An aspartate lies beside a tryptophan on a helical face of the target, a MerR-type helix-turn-helix protein from unclassified Nitrosomonadales, with glutamates and other aromatic residues nearby. The binder was a nanobody, numbered here straight along its chain. Every structure and every effect on binding described below was computed, not measured.

Target: MSSKTHVCIDELAALLGISEAEVLEYEKLGAIPPSEPHYLPGDTRRIYPRQEALEMWADWKSYCEFLDEEGGTNHANH

Starting nanobody: QVQLQESGGGLVQAGGSLRLSCAASGTTSGIDVMGWYRQAPGKERELVAGISKLGFIPYADSVKSRFTISRDNAKNTVYLQMNSLKPEDTAVYYCAAYFSELGRVTYWGQGTQVTVSS

Predicted starting complex, target first:
Amino acid sequence: MSSKTHVCIDELAALLGISEAEVLEYEKLGAIPPSEPHYLPGDTRRIYPRQEALEMWADWKSYCEFLDEEGGTNHANH
Amino acid sequence: QVQLQESGGGLVQAGGSLRLSCAASGTTSGIDVMGWYRQAPGKERELVAGISKLGFIPYADSVKSRFTISRDNAKNTVYLQMNSLKPEDTAVYYCAAYFSELGRVTYWGQGTQVTVSS
């Protein structure tokens, strides 16, 4: 069909595999971009930039993984 | 093989400044997180600062207002500007580079000594 540039909270939650409540929590933490007003007149739903949200989420997950790795020995010979 | 080369350490008077650099080589993959850890004699290694590909930056509380991390993704290089140095900042500083998708691996530099005299 077509690629959406923006998605509502329910679709974003499904894309990320988290709940809508978690989407709101991560938005406050800066791991998900802030929601925007819908572009259609009269539509009160909030939307998220789809590609930016996916990119920021992956970046956040990498940061969390880095912190969870104790670091360790040199991996040059891994 | 991924290799990390730190530079910029040395001896400095309290209140002084140093700038550390770390260049990564031996990889064509993007580095997800680059950062600095330090270890003082008799202490555990601690995170000083890290920076994600998109610029998310964790700092240790003890350095928040005095140290600034930045990275140049085109050069695979991370920098740590250290201002208002204190004797308690004396440590070996290690560069770290994290790759998430190829086995969740962290590579470490050999370390550079920073010594702050009172």

The first round changed CDR2 of the starting design, which could not be placed reliably on the target: L to G at position 54, F to Y at 56 and P to R at 58. The ranking hardly moved. The pose stayed uncertain, and the start remained the reference, the best design so far.

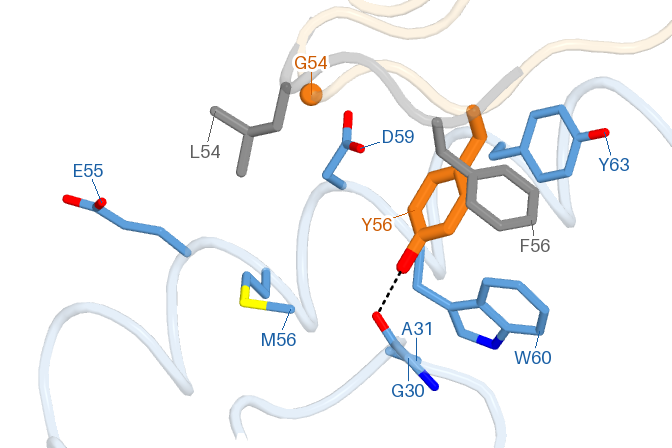
F to Y at 56 and L to G at 54 near target D59, W60 and Y63, with old side chains gray, new ones orange and target residues blue. The close-ups each come from a single predicted structure, whose polar contacts are dashed; the text goes by what most predictions agree on, which may be fewer bonds.

Round two tried V to I at position 33 in CDR1, again with no dependable contacts to start from. It ranked about level, still without a settled pose, and was left behind.

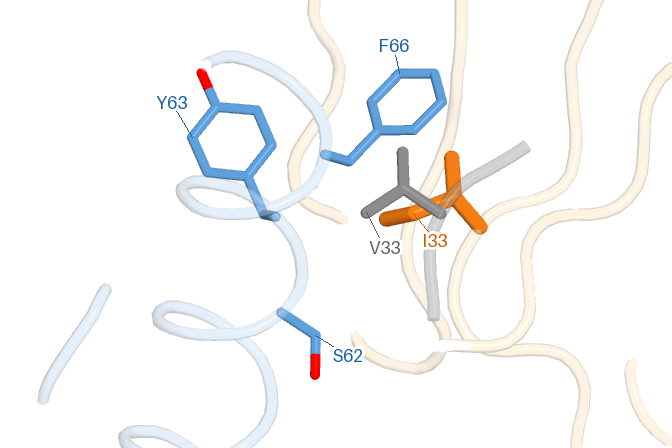
V to I at 33, with target S62, Y63 and F66.

Next came S to V at position 100 in CDR3, where the serine's partners were likewise unknown. This design ranked higher and became the reference. A pose emerged, though the valine only grazed the target's S62 and E65, too little to explain the gain.

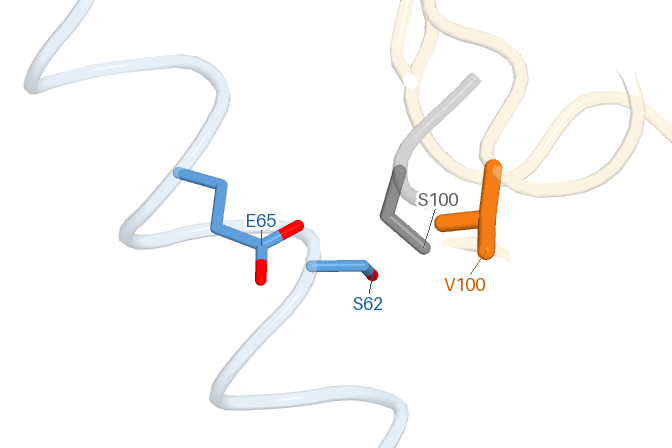
S to V at 100, with target S62 and E65.

Round four combined S to K at position 52, K to R at 53 and Y to S at 107. The serine's side chain and the lysine's backbone had hydrogen-bonded to the target's D59, while the tyrosine had no lasting partner. Predicted binding was far weaker, and the pose became unreliable. A long lysine may not fit where the serine sat, but the mutations came together.

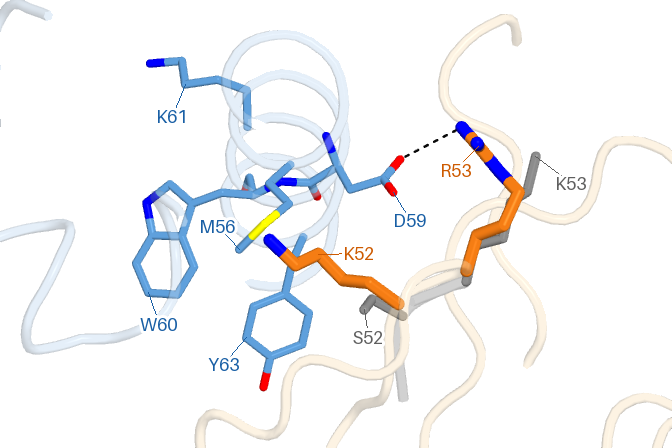
S to K at 52 and K to R at 53, with target M56, D59, W60 and Y63.

K to R at position 53, whose backbone bonded to the target's D59, was then tried alone. The design ranked much as before and was not kept. The bond survived, as main-chain bonds can, and binder F56 gained contact with D59. This pointed to position 52 or 107 for the previous loss.

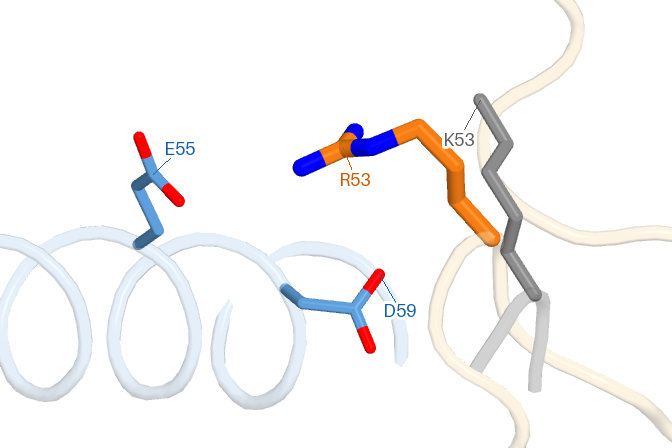
K to R at 53, with target E55 and D59.

Round six made P to A at position 58, where the proline had rested against the target's Y63. The design ranked far higher and took over as the reference. Alanine touched both Y63 and L67. Binder I57 gained a backbone hydrogen bond to Y63 and F56 met D59, although V33 left Y63. Removing the proline ring probably let this stretch of CDR2 settle against the helix.

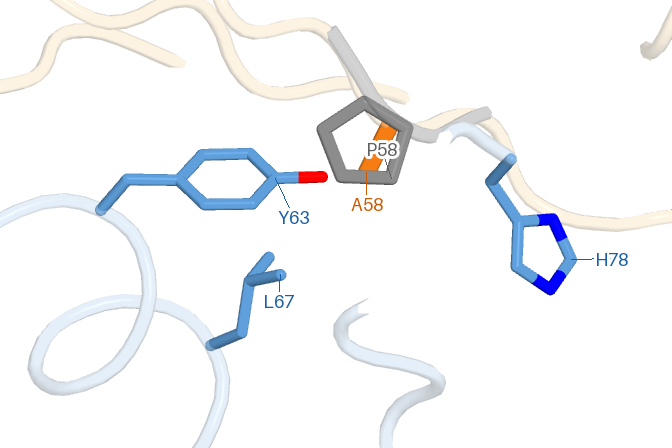
P to A at 58, with the old binder laid onto the new pose, near target Y63, L67 and H78.

Round seven brought V to L at position 33, S to T at 52 and L to Y at 54. On the target, the valine had touched S62 and F66, the serine D59 and Y63, and the leucine M56 and D59. Predicted binding was essentially unchanged, so the reference stood. Threonine kept the hydrogen bond to D59, tyrosine added one to E55, and the new leucine touched only F66. As the pose shifted, binder Y37 bonded to the target's E70 but A58 lost its packing, so gains and losses may have cancelled.

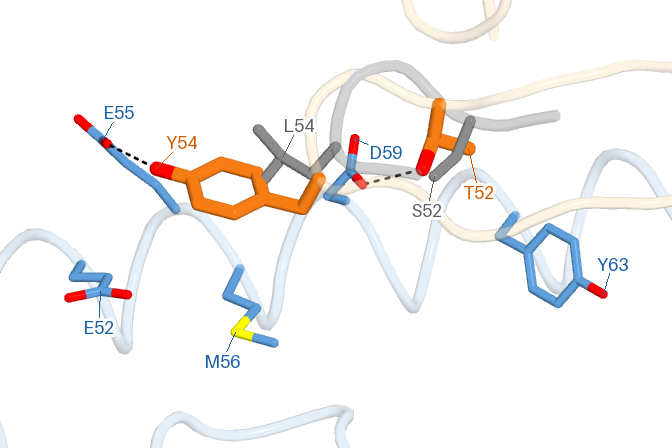
L to Y at 54 and S to T at 52, with target E55, M56, D59 and Y63.

In CDR1, D to E at position 32 lengthened a side chain that had lain against the target's S62. It ranked lower. The glutamate still touched S62 but brought its negative charge close to D59, and repulsion was the likely cost.

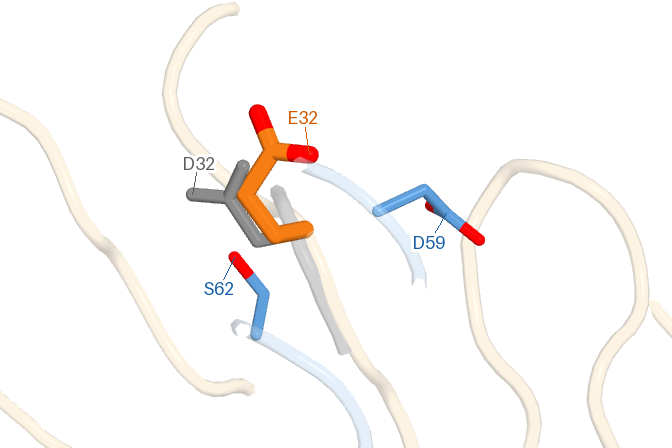
D to E at 32, with target D59 and S62.

Round nine joined V to I at position 33, K to R at 53 and L to Y at 54. The valine had contacted the target's S62 and F66, the leucine had packed against M56 and D59, and the backbones of 53 and 54 had bonded to D59. This design was predicted to bind more tightly and became the reference. Isoleucine lay against Y63 and F66, tyrosine added a hydrogen bond to E55, and both backbone bonds held. In the shifted pose, the binder's framework Y37 traded the target's F66 for a bond to E70, and binder L47 met F66. Better aromatic packing and added hydrogen bonds plausibly helped, but no single mutation could claim the gain.

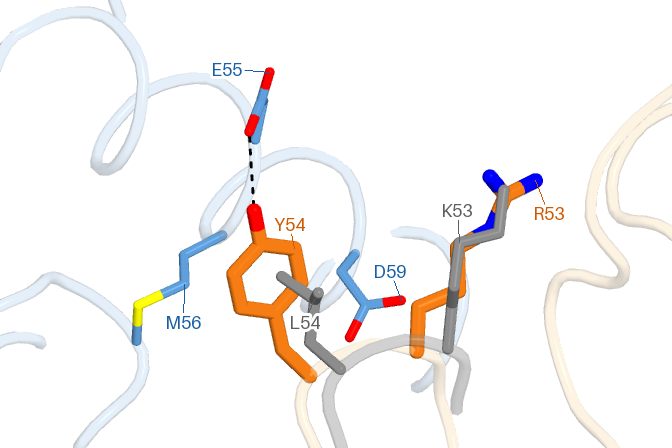
L to Y at 54 and K to R at 53, with target E55, M56 and D59.

Y to H at position 98 replaced a CDR3 ring lying on the target's F66 and E69. It made no real difference to the ranking and was not adopted. The smaller histidine kept only F66, while binder R104 formed a salt bridge with E69, perhaps compensating.

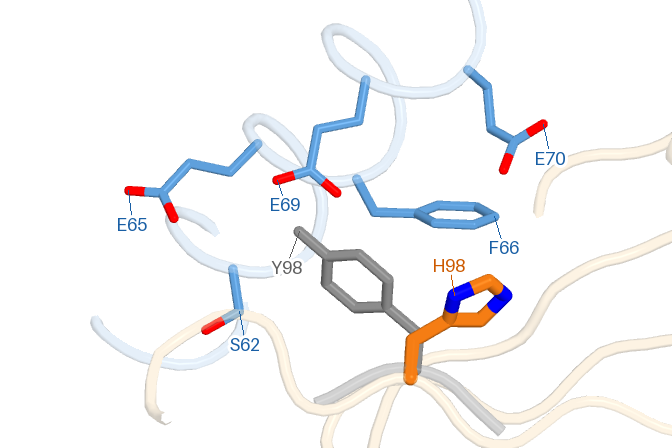
Y to H at 98, with target E65, F66 and E69.

Round eleven was S to G at position 52, whose hydroxyl had hydrogen-bonded to the target's D59. The design ranked far lower. Glycine scarcely reached D59, and the pose moved, separating binder Y54 from the target's E55 and M56 and breaking the bond from binder Y37 to E70. Despite new contacts elsewhere, the hydroxyl seemed to be needed to hold the loop in register.

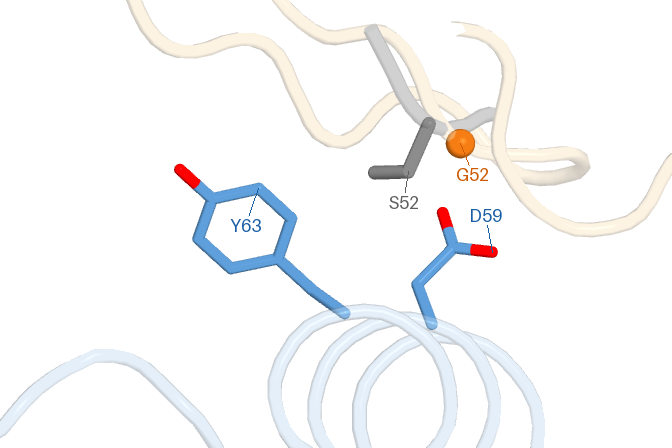
S to G at 52, with target D59 and Y63.

Round twelve made G to F at position 50, Y to T at 59 and V to R at 100. The glycine had brushed the target's F66, the tyrosine had brushed N74, and the valine had packed against S62 and E65. Binding was predicted to be weaker. Yet phenylalanine reached Y63, F66 and L67, and binder R100 and R104 both formed salt bridges with E65. Threonine found no stable partner, and binder L47 left F66 as the pose shifted. Added bulk may have displaced the nanobody, though the cause was not isolated.

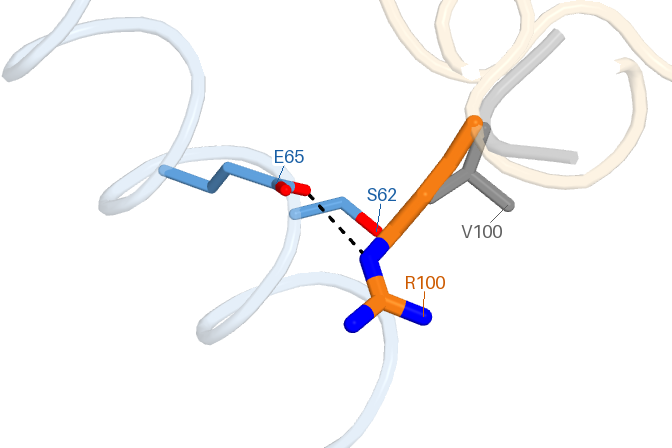
V to R at 100, with target S62 and E65.

Then came Y to E at position 54, where the tyrosine had bonded to the target's E55 and packed against E55, M56 and D59. This ranked far below the reference, and no trustworthy pose remained. Glutamate probably failed by putting a carboxylate between two acidic residues while giving up hydrophobic packing.

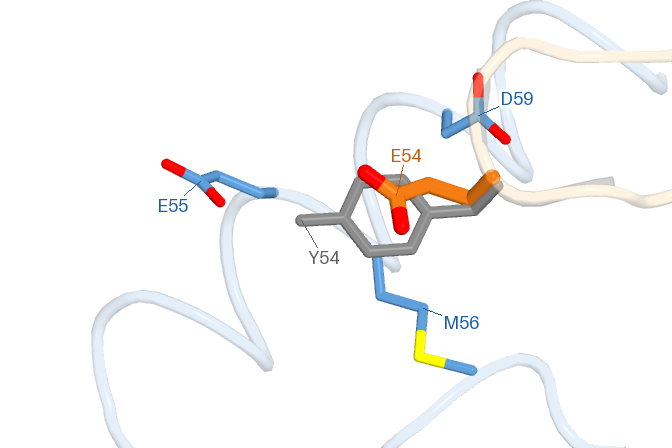
Y to E at 54, with target E55, M56 and D59.

G to S at position 55 altered a residue in only glancing contact with the target's D59. The ranking held steady, and the reference stayed. Serine was just as peripheral, apparently with little to gain or disturb.

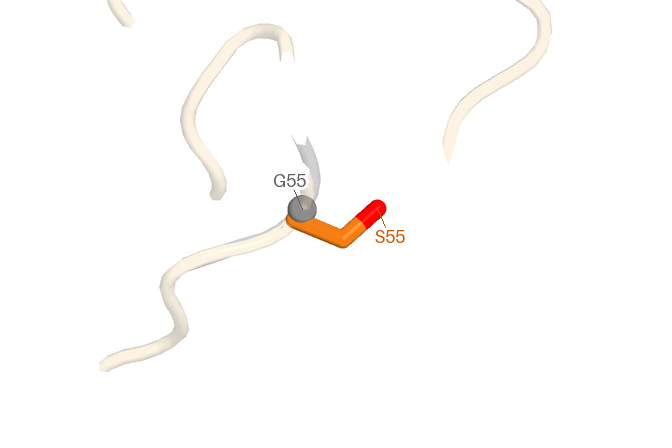
G to S at 55, with no target residue near enough to draw.

Round fifteen changed CDR3, with Y to W at position 98, V to T at 100 and R to N at 104. The tyrosine had touched the target's F66 and E69, the valine S62 and E65, and the arginine, faintly, E69. The result ranked alongside the reference without replacing it. Tryptophan covered E65 and F66, threonine hydrogen-bonded to S62, and asparagine to E69, suggesting an even exchange of contacts.

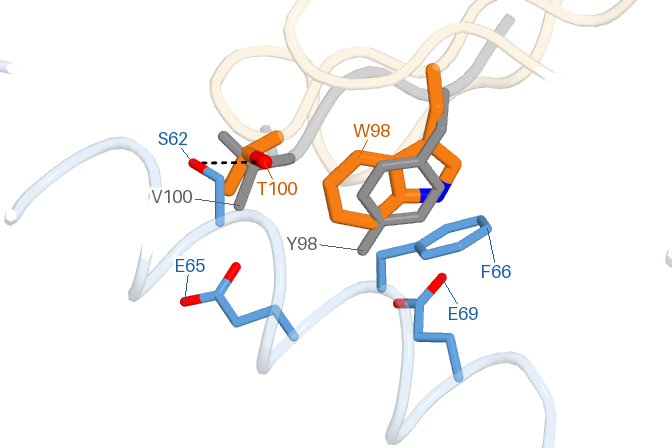
Y to W at 98 and V to T at 100, with target S62, E65, F66 and E69.

S to P at position 52 replaced the hydroxyl bonded to the target's D59 with a ring. The design was predicted to bind far more weakly and could no longer be placed with confidence. Proline cannot donate that bond and may also have distorted the loop.

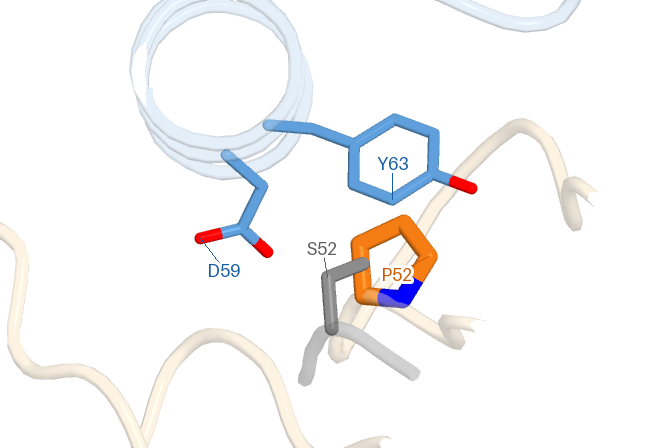
S to P at 52, with target D59 and Y63.

V to S at position 100 restored the original residue where valine had lain against the target's S62 and E65. The two designs ranked about equally, and valine stayed. Serine hydrogen-bonded to S62, while binder Y98 and R104 engaged E65. Valine's earlier advantage evidently depended on the surrounding sequence.

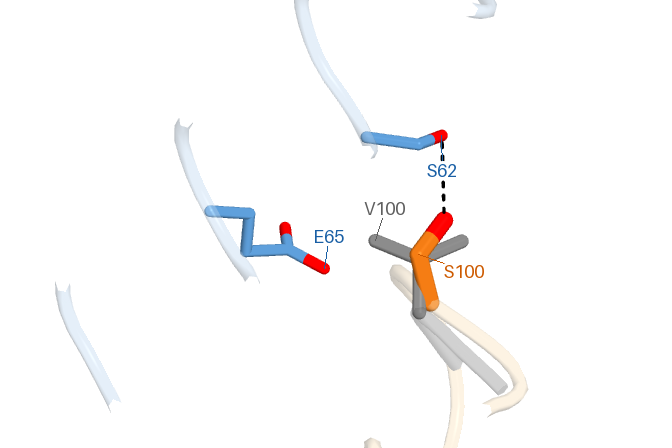
V to S at 100, with target S62 and E65.

Round eighteen tried I to L at position 57, whose backbone had bonded to the target's Y63. Predicted binding stayed much the same. Leucine kept that bond, presumably because it did not depend on side-chain branching.

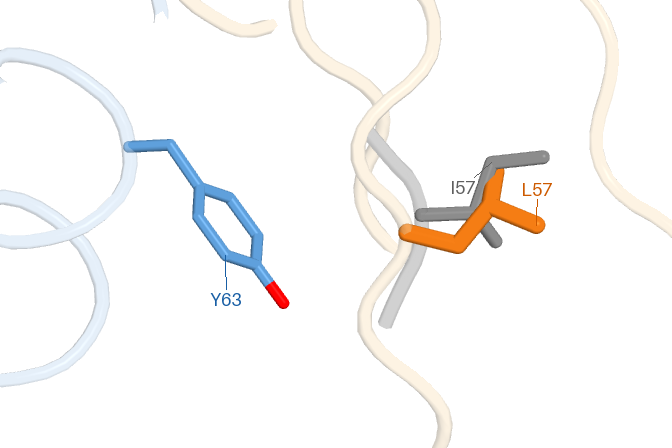
I to L at 57, with target Y63.

The best design overall was the one from round nine, carrying I33, R53, Y54, A58 and V100. It ranked far above the start, with a confidently predicted interface.

Final nanobody: QVQLQESGGGLVQAGGSLRLSCAASGTTSGIDIMGWYRQAPGKERELVAGISRYGFIAYADSVKSRFTISRDNAKNTVYLQMNSLKPEDTAVYYCAAYFVELGRVTYWGQGTQVTVSS

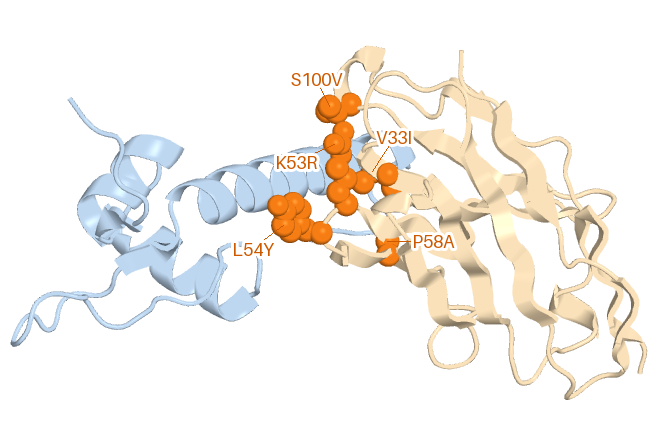
The final complex, with the target pale blue, the binder pale orange and side chains that differ from the start as orange spheres.

The predictions favored a binder whose CDR2 gathered around the target's D59, with a small hydroxyl side chain at 52 and backbone bonds from 53 and 54. Tyrosine suited 54, where it reached E55 and covered M56, and alanine was much preferred to proline at 58. Binder F56 lay across the target's G30, A31, D59, W60 and Y63, and the backbone of 57 bonded to Y63. The target's F66 took hydrophobic or aromatic partners at binder positions 33, 47 and 98, while binder Y37 bonded to E70. CDR3 was more forgiving, accepting several rings at 98 and small residues at 100.

The predictions argued against glycine or proline at 52, and against glutamate at 32 or 54, close to the target's acidic side chains. Lysine at 52, phenylalanine at 50 and arginine at 100 remained suspect, having appeared only in combinations that ranked lower.